# Design review: a minibinder for an MGMT family protein

A tryptophan juts from one of the target's helices, offering a broad ring to pack against and a nitrogen that can donate a hydrogen bond. The target is an MGMT family protein from Bacteroidota, possibly one domain of it, and the binder is a 63-residue miniprotein with three helices.

Target sequence: MAASKKGTEKPKSIRPSGSSDTNFFELVHEVARQIPKGRVTSYGAIAACLGTKSSARMVGWAMNGAHKVKPKVPAHRVVNRNGMLSGKAHFETPTKMEELLKKEGIKVKDDTVVEFGRLFWDPAQELGV

Starting binder: MSARELKAEIKRAQAEGRGRITKDELRDAIEIYREQGHPLYLEEIPDAEEELRKLEAEEAAQQ

Predicted starting complex, target first:
């Protein structure tokens, strides 16, 4: 009995432009794609950007699925409110997230982004939302 | 998409109530987590189910 619901019935578009509705997970992934190389943001900052009915936890669930999504989502640029790499366990190895940040010139110490305040990218402010 | 396009889409989604995780997204995520069976994904299921219950209760309270 493997009849999965993953084929969620695609709602018929009601817009003449032909654009499909963008769901919450897709919005989170699109915001993450806007984070510049060498910068980081937080789950909570993405949630605030999307509105008062989202939360850091819900953004975290969306980010857990980001590794399978195309175009590529830079999941390593999303950290918790204290700059900690709380999502590192979802990468290939325990050190992969830090390695990706290091390649972008971001230093990490004790699982925490060094100079987090300076490197912080606020999507609400930067996108004008 | 571009930052300008994304800004417009976020505002549209908020106006249409899509700036929040949906029950369908949660149900799909929980099913995927169980199907994969990876311990890290399995650890997320209790909290995701609790959020689903909250959304279901909100819908029922609107009756």
């Amino acid at each position: 009995m493997a009849a999965s619901k993953k084929g969620t019935e695609k709602p018929k578009s009601i817009r003449p432009s032909g654009s499909s509705d963008t769901n919450f997970f897709e919005l989170v992934h699109e915001v993450a794609r806007q984070i510049p190389k060498g910068r980081v943001t937080s789950y909570g900052a993405i949630a605030a950007c999307l509105g008062t009915k989202s939360s850091a936890r819900m953004v975290g669930w969306a980010m857990n699925g980001a590794h399978k999504v195309k175009p590529k989502v830079p999941a390593h640029r999303v950290v918790n409110r204290n700059g900690m790499l709380s999502g590192k366990a979802h990468f290939e190895t325990p050190t992969k997230m830090e390695e990706l940040l290091k390649k972008e010139g971001i230093k990490v110490k004790d699982d925490t982004v060094v100079e987090f305040g300076r490197l912080f990218w606020d999507p609400a402010q930067e996108l004008g939302v | 998409m571009s930052a300008r396009e994304l800004k417009a889409e976020i505002k549209r989604a908020q106006a249409e109530g899509r700036g929040r995780i949906t029950k369908d997204e949660l149900r799909d995520a929980i099913e995927i987590y169980r199907e994969q069976g990876h311990p890290l994904y399995l650890e997320e299921i209790p909290d995701a189910e609790e959020e689903l219950r909250k959304l279901e209760a909100e819908e029922a309270a609107q009756q």

All structures and shifts in binding described here come from computation, not experiment. Each trial alters the working design, meaning the best binder so far, and is compared with it. Changes come in pairs, so their separate effects are usually uncertain.

## Helix 1 and its neighbours

Trial 1 changes leucine 6 to isoleucine and arginine 18 to lysine, and is predicted to weaken binding. In helix 1, Leu6 touches target Glu30, Val31, Gln34 and Leu127; isoleucine, branching closer to the backbone, misses the hydrophobic Val31 and Leu127. In the following loop, Lys18 forms a salt bridge with target Asp21 but lacks arginine's hydrogen bond to the Thr22 backbone. Neither change is kept.

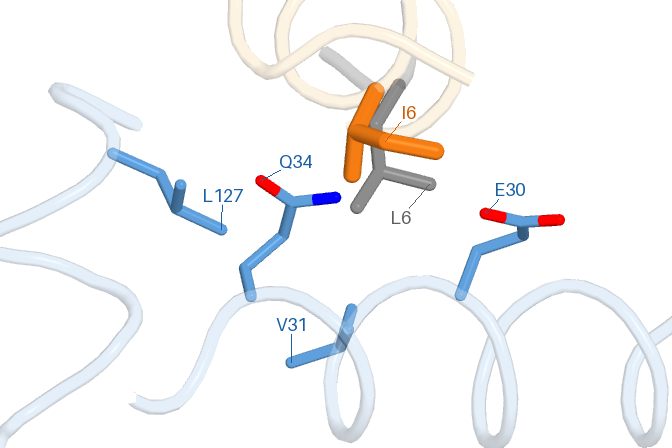
Leucine 6 to isoleucine near target Glu30, Val31, Gln34 and Leu127, with the old side chain gray, the new one orange and target residues blue. Here and below, any dashes link polar atoms that lie close in one sampled model; the text goes by what most predictions agree on, which may be fewer bonds.

Trial 2, glutamate 9 to isoleucine with glutamate 44 to isoleucine, brings a large predicted loss. Ile9 cannot make glutamate's hydrogen bond to target Thr22. On helix 3, Ile44 rests against target Trp61, giving up a hydrogen bond to it and a salt bridge with Arg57. The binder also shifts on the target, and the pair is dropped.

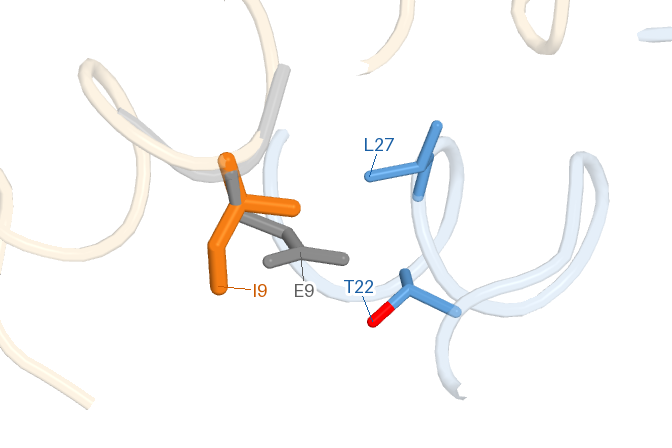
Glutamate 9 to isoleucine, beside target Thr22 and Leu27.

In trial 3, arginine 12 to phenylalanine and leucine 26 to alanine are predicted to weaken binding sharply. Phe12 removes a like-charge approach to target Arg15 and lies against Gly18. Alanine on helix 2, however, is too short to reach target Trp61 as Leu26 does, which may be the cost. The starting design stands.

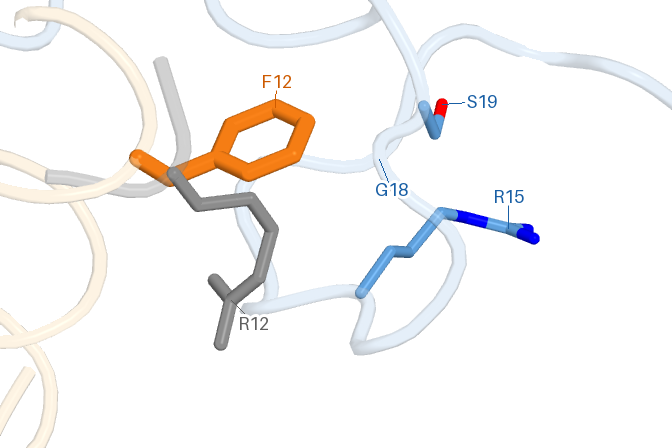
Arginine 12 to phenylalanine, with target Arg15, Gly18 and Ser19.

## The face around target Trp61

Trial 4 pairs aspartate 28 to serine with glutamate 51 to arginine, for a predicted loss. Neither residue at 28 holds a steady contact. On helix 3, Glu51 lies against target Met58 and Trp61, whereas arginine only grazes Met58, suggesting that the lost packing matters. Both changes are set aside.

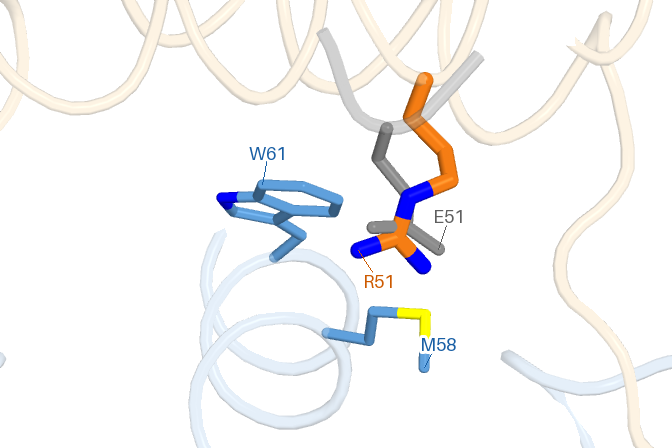
Glutamate 51 to arginine, near target Met58 and Trp61.

Trial 5 takes lysine 7 to isoleucine and tyrosine 33 to phenylalanine, and binding is predicted to weaken. Ile7 keeps target Val129 but trades Gly128 for Leu127, which binder Leu6 stops touching. Phe33 on helix 2 sits against target Trp61 without the hydroxyl that lets tyrosine bond to its backbone. The working design is unchanged.

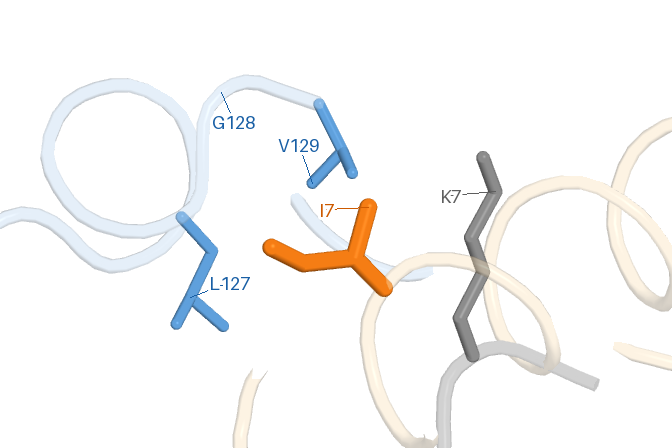
Lysine 7 to isoleucine, alongside target Leu127, Gly128 and Val129.

Glutamate 44 to glutamine and alanine 48 to methionine, in trial 6, give a predicted gain. Gln44 gives up the salt bridge to target Arg57 and the hydrogen bond to Trp61, only brushing Trp61 and Asn64. Position 48 still touches Trp61, now with a longer, flexible side chain that may cover the ring better. Both changes enter the working design.

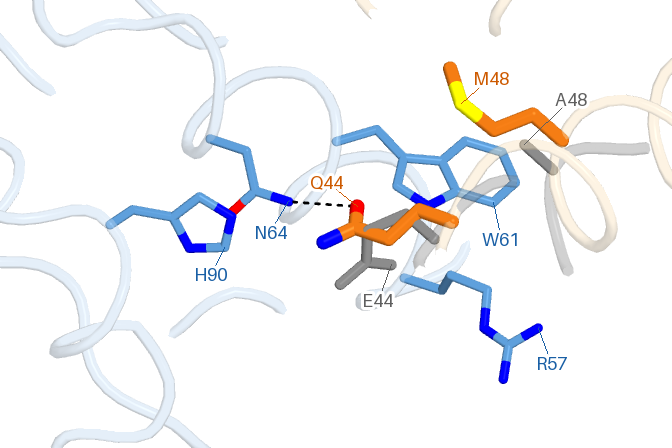
Glutamate 44 to glutamine and alanine 48 to methionine, with target Arg57, Trp61, Asn64 and His90.

## The connecting loop and its flanking helices

Trial 7 changes glutamine 14 to arginine and isoleucine 21 to proline, and is predicted to strengthen binding. Arg14 keeps the hydrogen bond to the backbone of target Cys49, adds one to that of Ala48, and packs against Val129 instead of Leu50. Pro21 retains target Phe24 and Phe25 and also touches Met58; its ring may stiffen the binder's loop over this hydrophobic patch. Both carry forward.

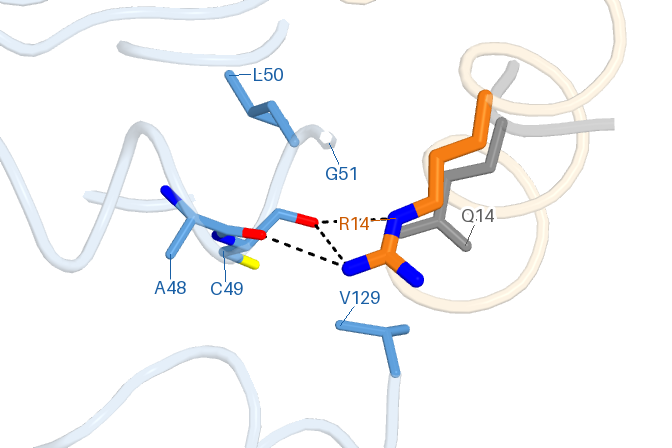
Glutamine 14 to arginine, with target Ala48, Cys49, Leu50, Gly51 and Val129.

Trial 8, glutamate 25 to serine with glutamine 36 to glutamate, yields a predicted gain. On helix 2, Ser25 stays against target Asn23 and Phe25 but loses glutamate's hydrogen bond to the Phe24 backbone. Glu36 turns a hydrogen bond with target Lys68 into a salt bridge, a plausible source of the gain. Both are adopted, although binder Arg14 loses its bond to target Ala48.

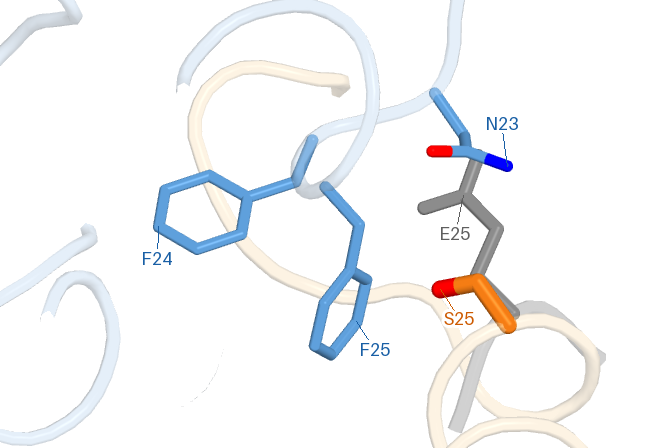
Glutamate 25 to serine, beside target Asn23, Phe24 and Phe25.

With alanine 29 to proline and glutamate 36 to lysine, trial 9 shows a large predicted loss. Pro29 touches target Phe25 as alanine does, but proline lacks a backbone amide hydrogen and may distort helix 2. Lys36 replaces the salt bridge with a like charge that hardly meets target Lys68. Neither is retained.

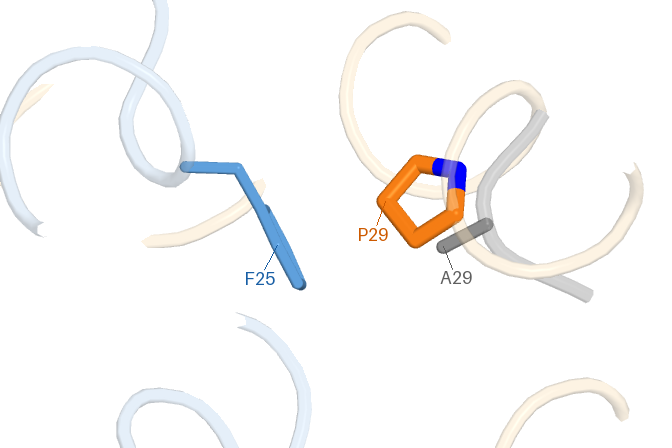
Alanine 29 to proline, against target Phe25.

## The amino terminus and the rim of the site

Trial 10 makes alanine 3 to leucine and glutamate 51 to aspartate, and binding is predicted to weaken greatly. Leu3, like alanine, only skims target Gln34 and Leu127, while binder Met1 loses its backbone hydrogen bonds to Glu30 and Gln34. The shorter Asp51 gains a salt bridge with target Arg57 and keeps Met58 but, like arginine, leaves Trp61. The pair is discarded.

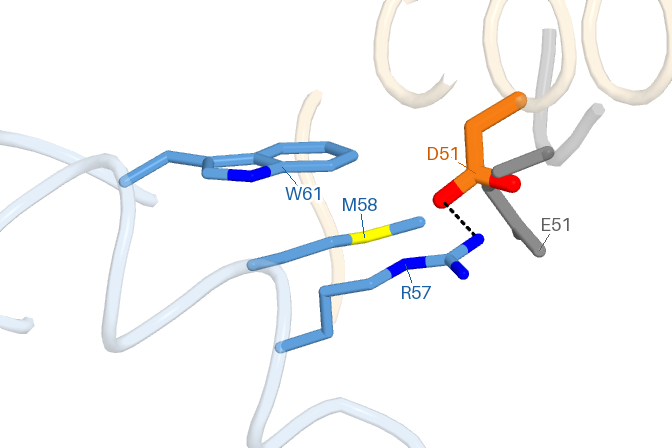
Glutamate 51 to aspartate, with target Arg57, Met58 and Trp61.

In trial 11, alanine 3 to tyrosine and arginine 18 to aspartate produce a predicted loss. Tyr3 packs against target Leu127 and bonds to its backbone, but binder Met1 again loses its hydrogen bonds. Asp18 leaves target Asp21 and Thr22 to lie along Gly51, Thr52 and Lys53, hydrogen bonding to the last two. The new contacts apparently do not repay the old, and the working design stays.

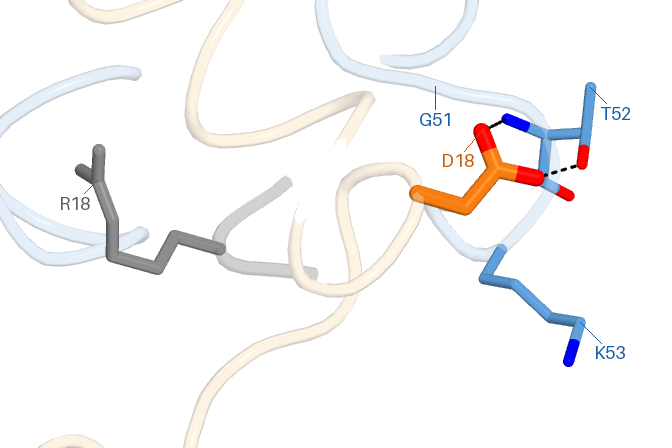
Arginine 18 to aspartate near target Gly51, Thr52 and Lys53, with the old binder overlaid on the new pose.

Trial 12 combines arginine 18 to tyrosine with aspartate 47 to methionine and is predicted to weaken binding. Tyr18 gives up the salt bridge to target Asp21 and, like lysine and aspartate, the bond to the Thr22 backbone. Met47 on helix 3 still touches target Arg57 but cannot pair with its charge. Neither goes forward.

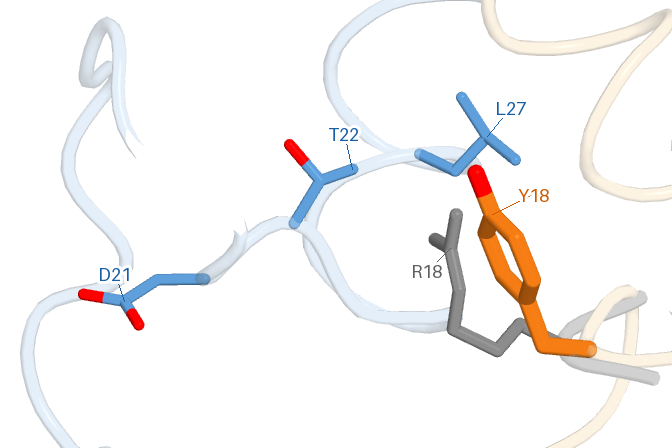
Arginine 18 to tyrosine, with target Asp21, Thr22 and Leu27.

Alanine 3 to leucine returns in trial 13 with tyrosine 33 to glutamate, and the predicted loss is large. Leu3 touches target Gln34, while binder Met1's hydrogen bonds again vanish. Tyr33 covers target Trp61 and bonds to its backbone and to Asn64; glutamate merely grazes Asn64. With the phenylalanine result, this suggests that both ring and hydroxyl matter. The changes are dropped.

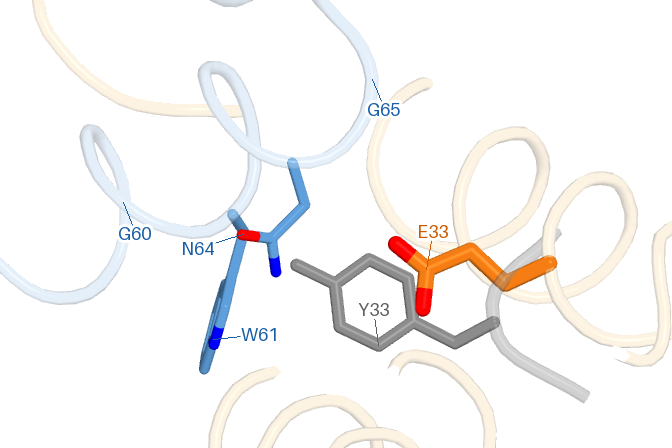
Tyrosine 33 to glutamate, near target Gly60, Trp61, Asn64 and Gly65.

## The hydrophobic patch and the end of helix 1

Trial 14, lysine 7 to leucine with proline 21 to leucine, is predicted to weaken binding markedly. Leu7 keeps target Val129 but, like isoleucine, loses Gly128, and binder Leu6 again leaves target Leu127. Leu21 touches target Phe24, Phe25 and Met58 just as proline does, so these contacts explain little; loop rigidity may be the difference. Neither is kept.

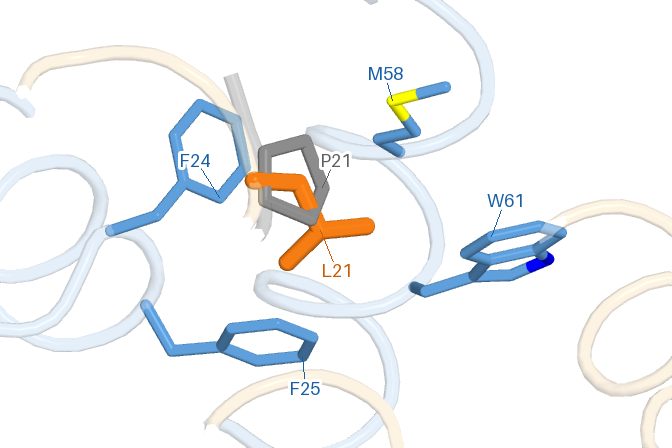
Proline 21 to leucine, with target Phe24, Phe25, Met58 and Trp61.

Trial 15 changes arginine 14 to lysine and glutamine 44 to leucine, leaving predicted binding about level. Lys14 trades target Val129 and the Cys49 backbone bond for contact with Leu50 and Gly51. Leu44 settles against target Asn64, which loses hydrogen bonds from binder Tyr33 and Tyr41. Both positions may be tolerant, or the effects may cancel. The working design remains.

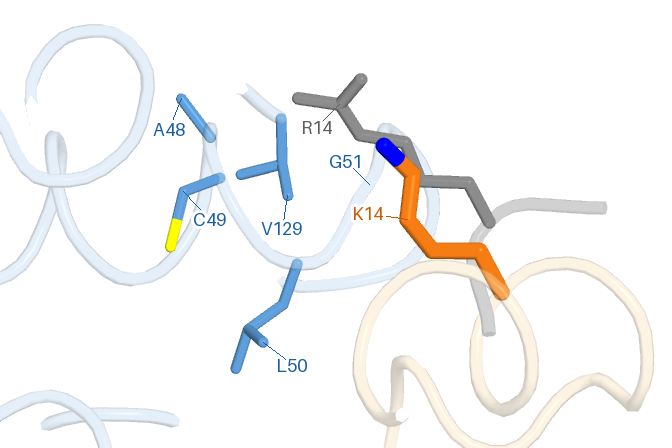
Arginine 14 to lysine, beside target Ala48, Cys49, Leu50, Gly51 and Val129.

A large predicted loss follows proline 21 to aspartate and glutamate 51 to isoleucine in trial 16. Asp21, a charge poorly suited to a hydrophobic patch, only brushes target Thr22 and Phe24 and leaves Phe25 and Met58. Ile51 holds target Trp61 but loses Met58, so no replacement tried spans both as glutamate does. The binder repositions, and the pair is set aside.

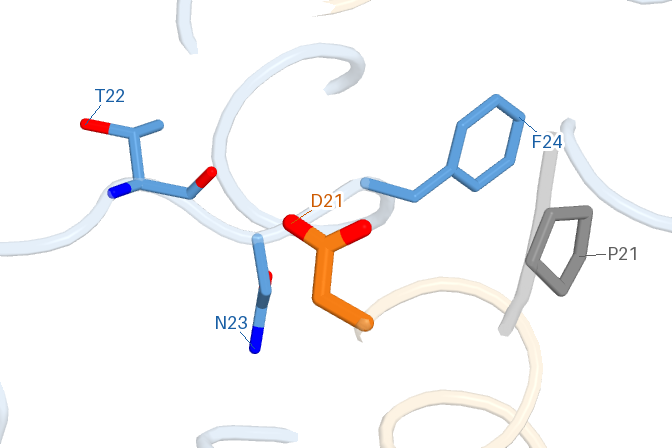
Proline 21 to aspartate near target Thr22, Asn23 and Phe24, with the old binder overlaid on the new pose.

Trial 17 takes leucine 6 to lysine and arginine 14 to tyrosine, and is predicted to weaken binding substantially. Lys6 forms a salt bridge with target Glu30 but abandons Val31, Gln34 and Leu127. Tyr14 lies against target Leu50, Gly51 and Val129 without bonding to Cys49, and the pose moves. Since Lys14 also lacks that bond, lost packing at position 6 or tyrosine's bulk seems the likelier cause. Neither change is adopted.

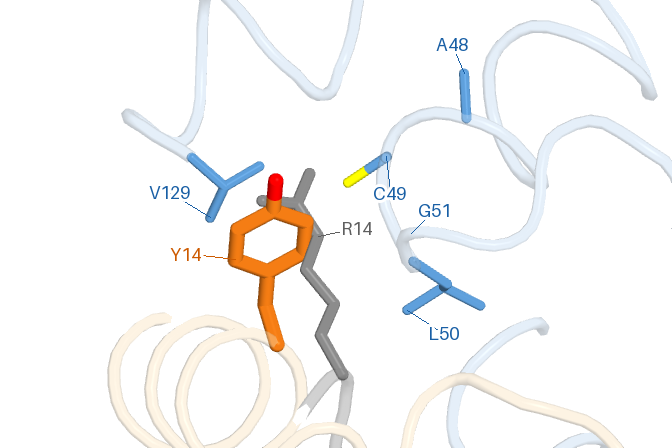
Arginine 14 to tyrosine, with target Ala48, Cys49, Leu50, Gly51 and Val129.

## The whole interface

The best design is the one from trial 8, carrying Arg14, Pro21, Ser25, Glu36, Gln44 and Met48. It shows a large predicted gain over the start, and its interface is modelled with confidence.

Final binder: MSARELKAEIKRARAEGRGRPTKDSLRDAIEIYREEGHPLYLEQIPDMEEELRKLEAEEAAQQ

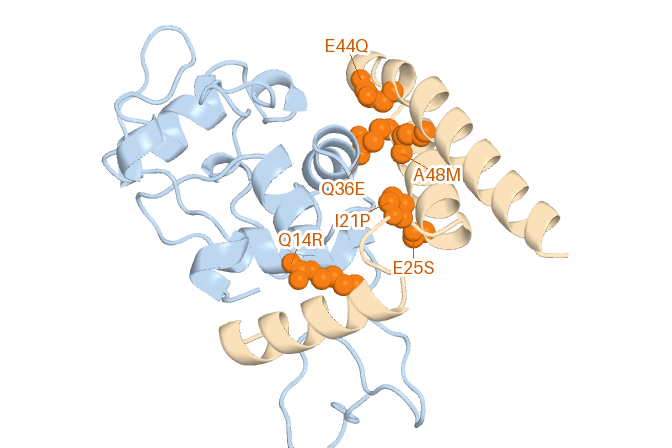
The final complex, with the target pale blue, the binder pale orange and side chains that differ from the start as orange spheres.

The predictions, all from paired changes, favor surrounding target Trp61 with binder Leu26, Met48, a tyrosine at 33 that both packs and hydrogen bonds, and a glutamate at 51 that also reaches Met58. They favor proline at 21 over target Phe24, Phe25 and Met58, and leucine at 6 against Val31 and Leu127, with Lys7 beside Gly128 and Val129.

Around the rim, they favor complementary polar groups: binder Glu9 at target Thr22, Arg18 at Asp21 and the Thr22 backbone, Glu36 at Lys68, and Asp47 at Arg57. Position 14 appears to accept arginine or lysine, position 44 glutamine or leucine, and position 25 a small serine.

The models argue against bulk at binder position 3, proline within helix 2, a positive charge facing target Lys68, and charged replacements at 6, 21 or 33. A new salt bridge is not favored when it costs hydrophobic packing.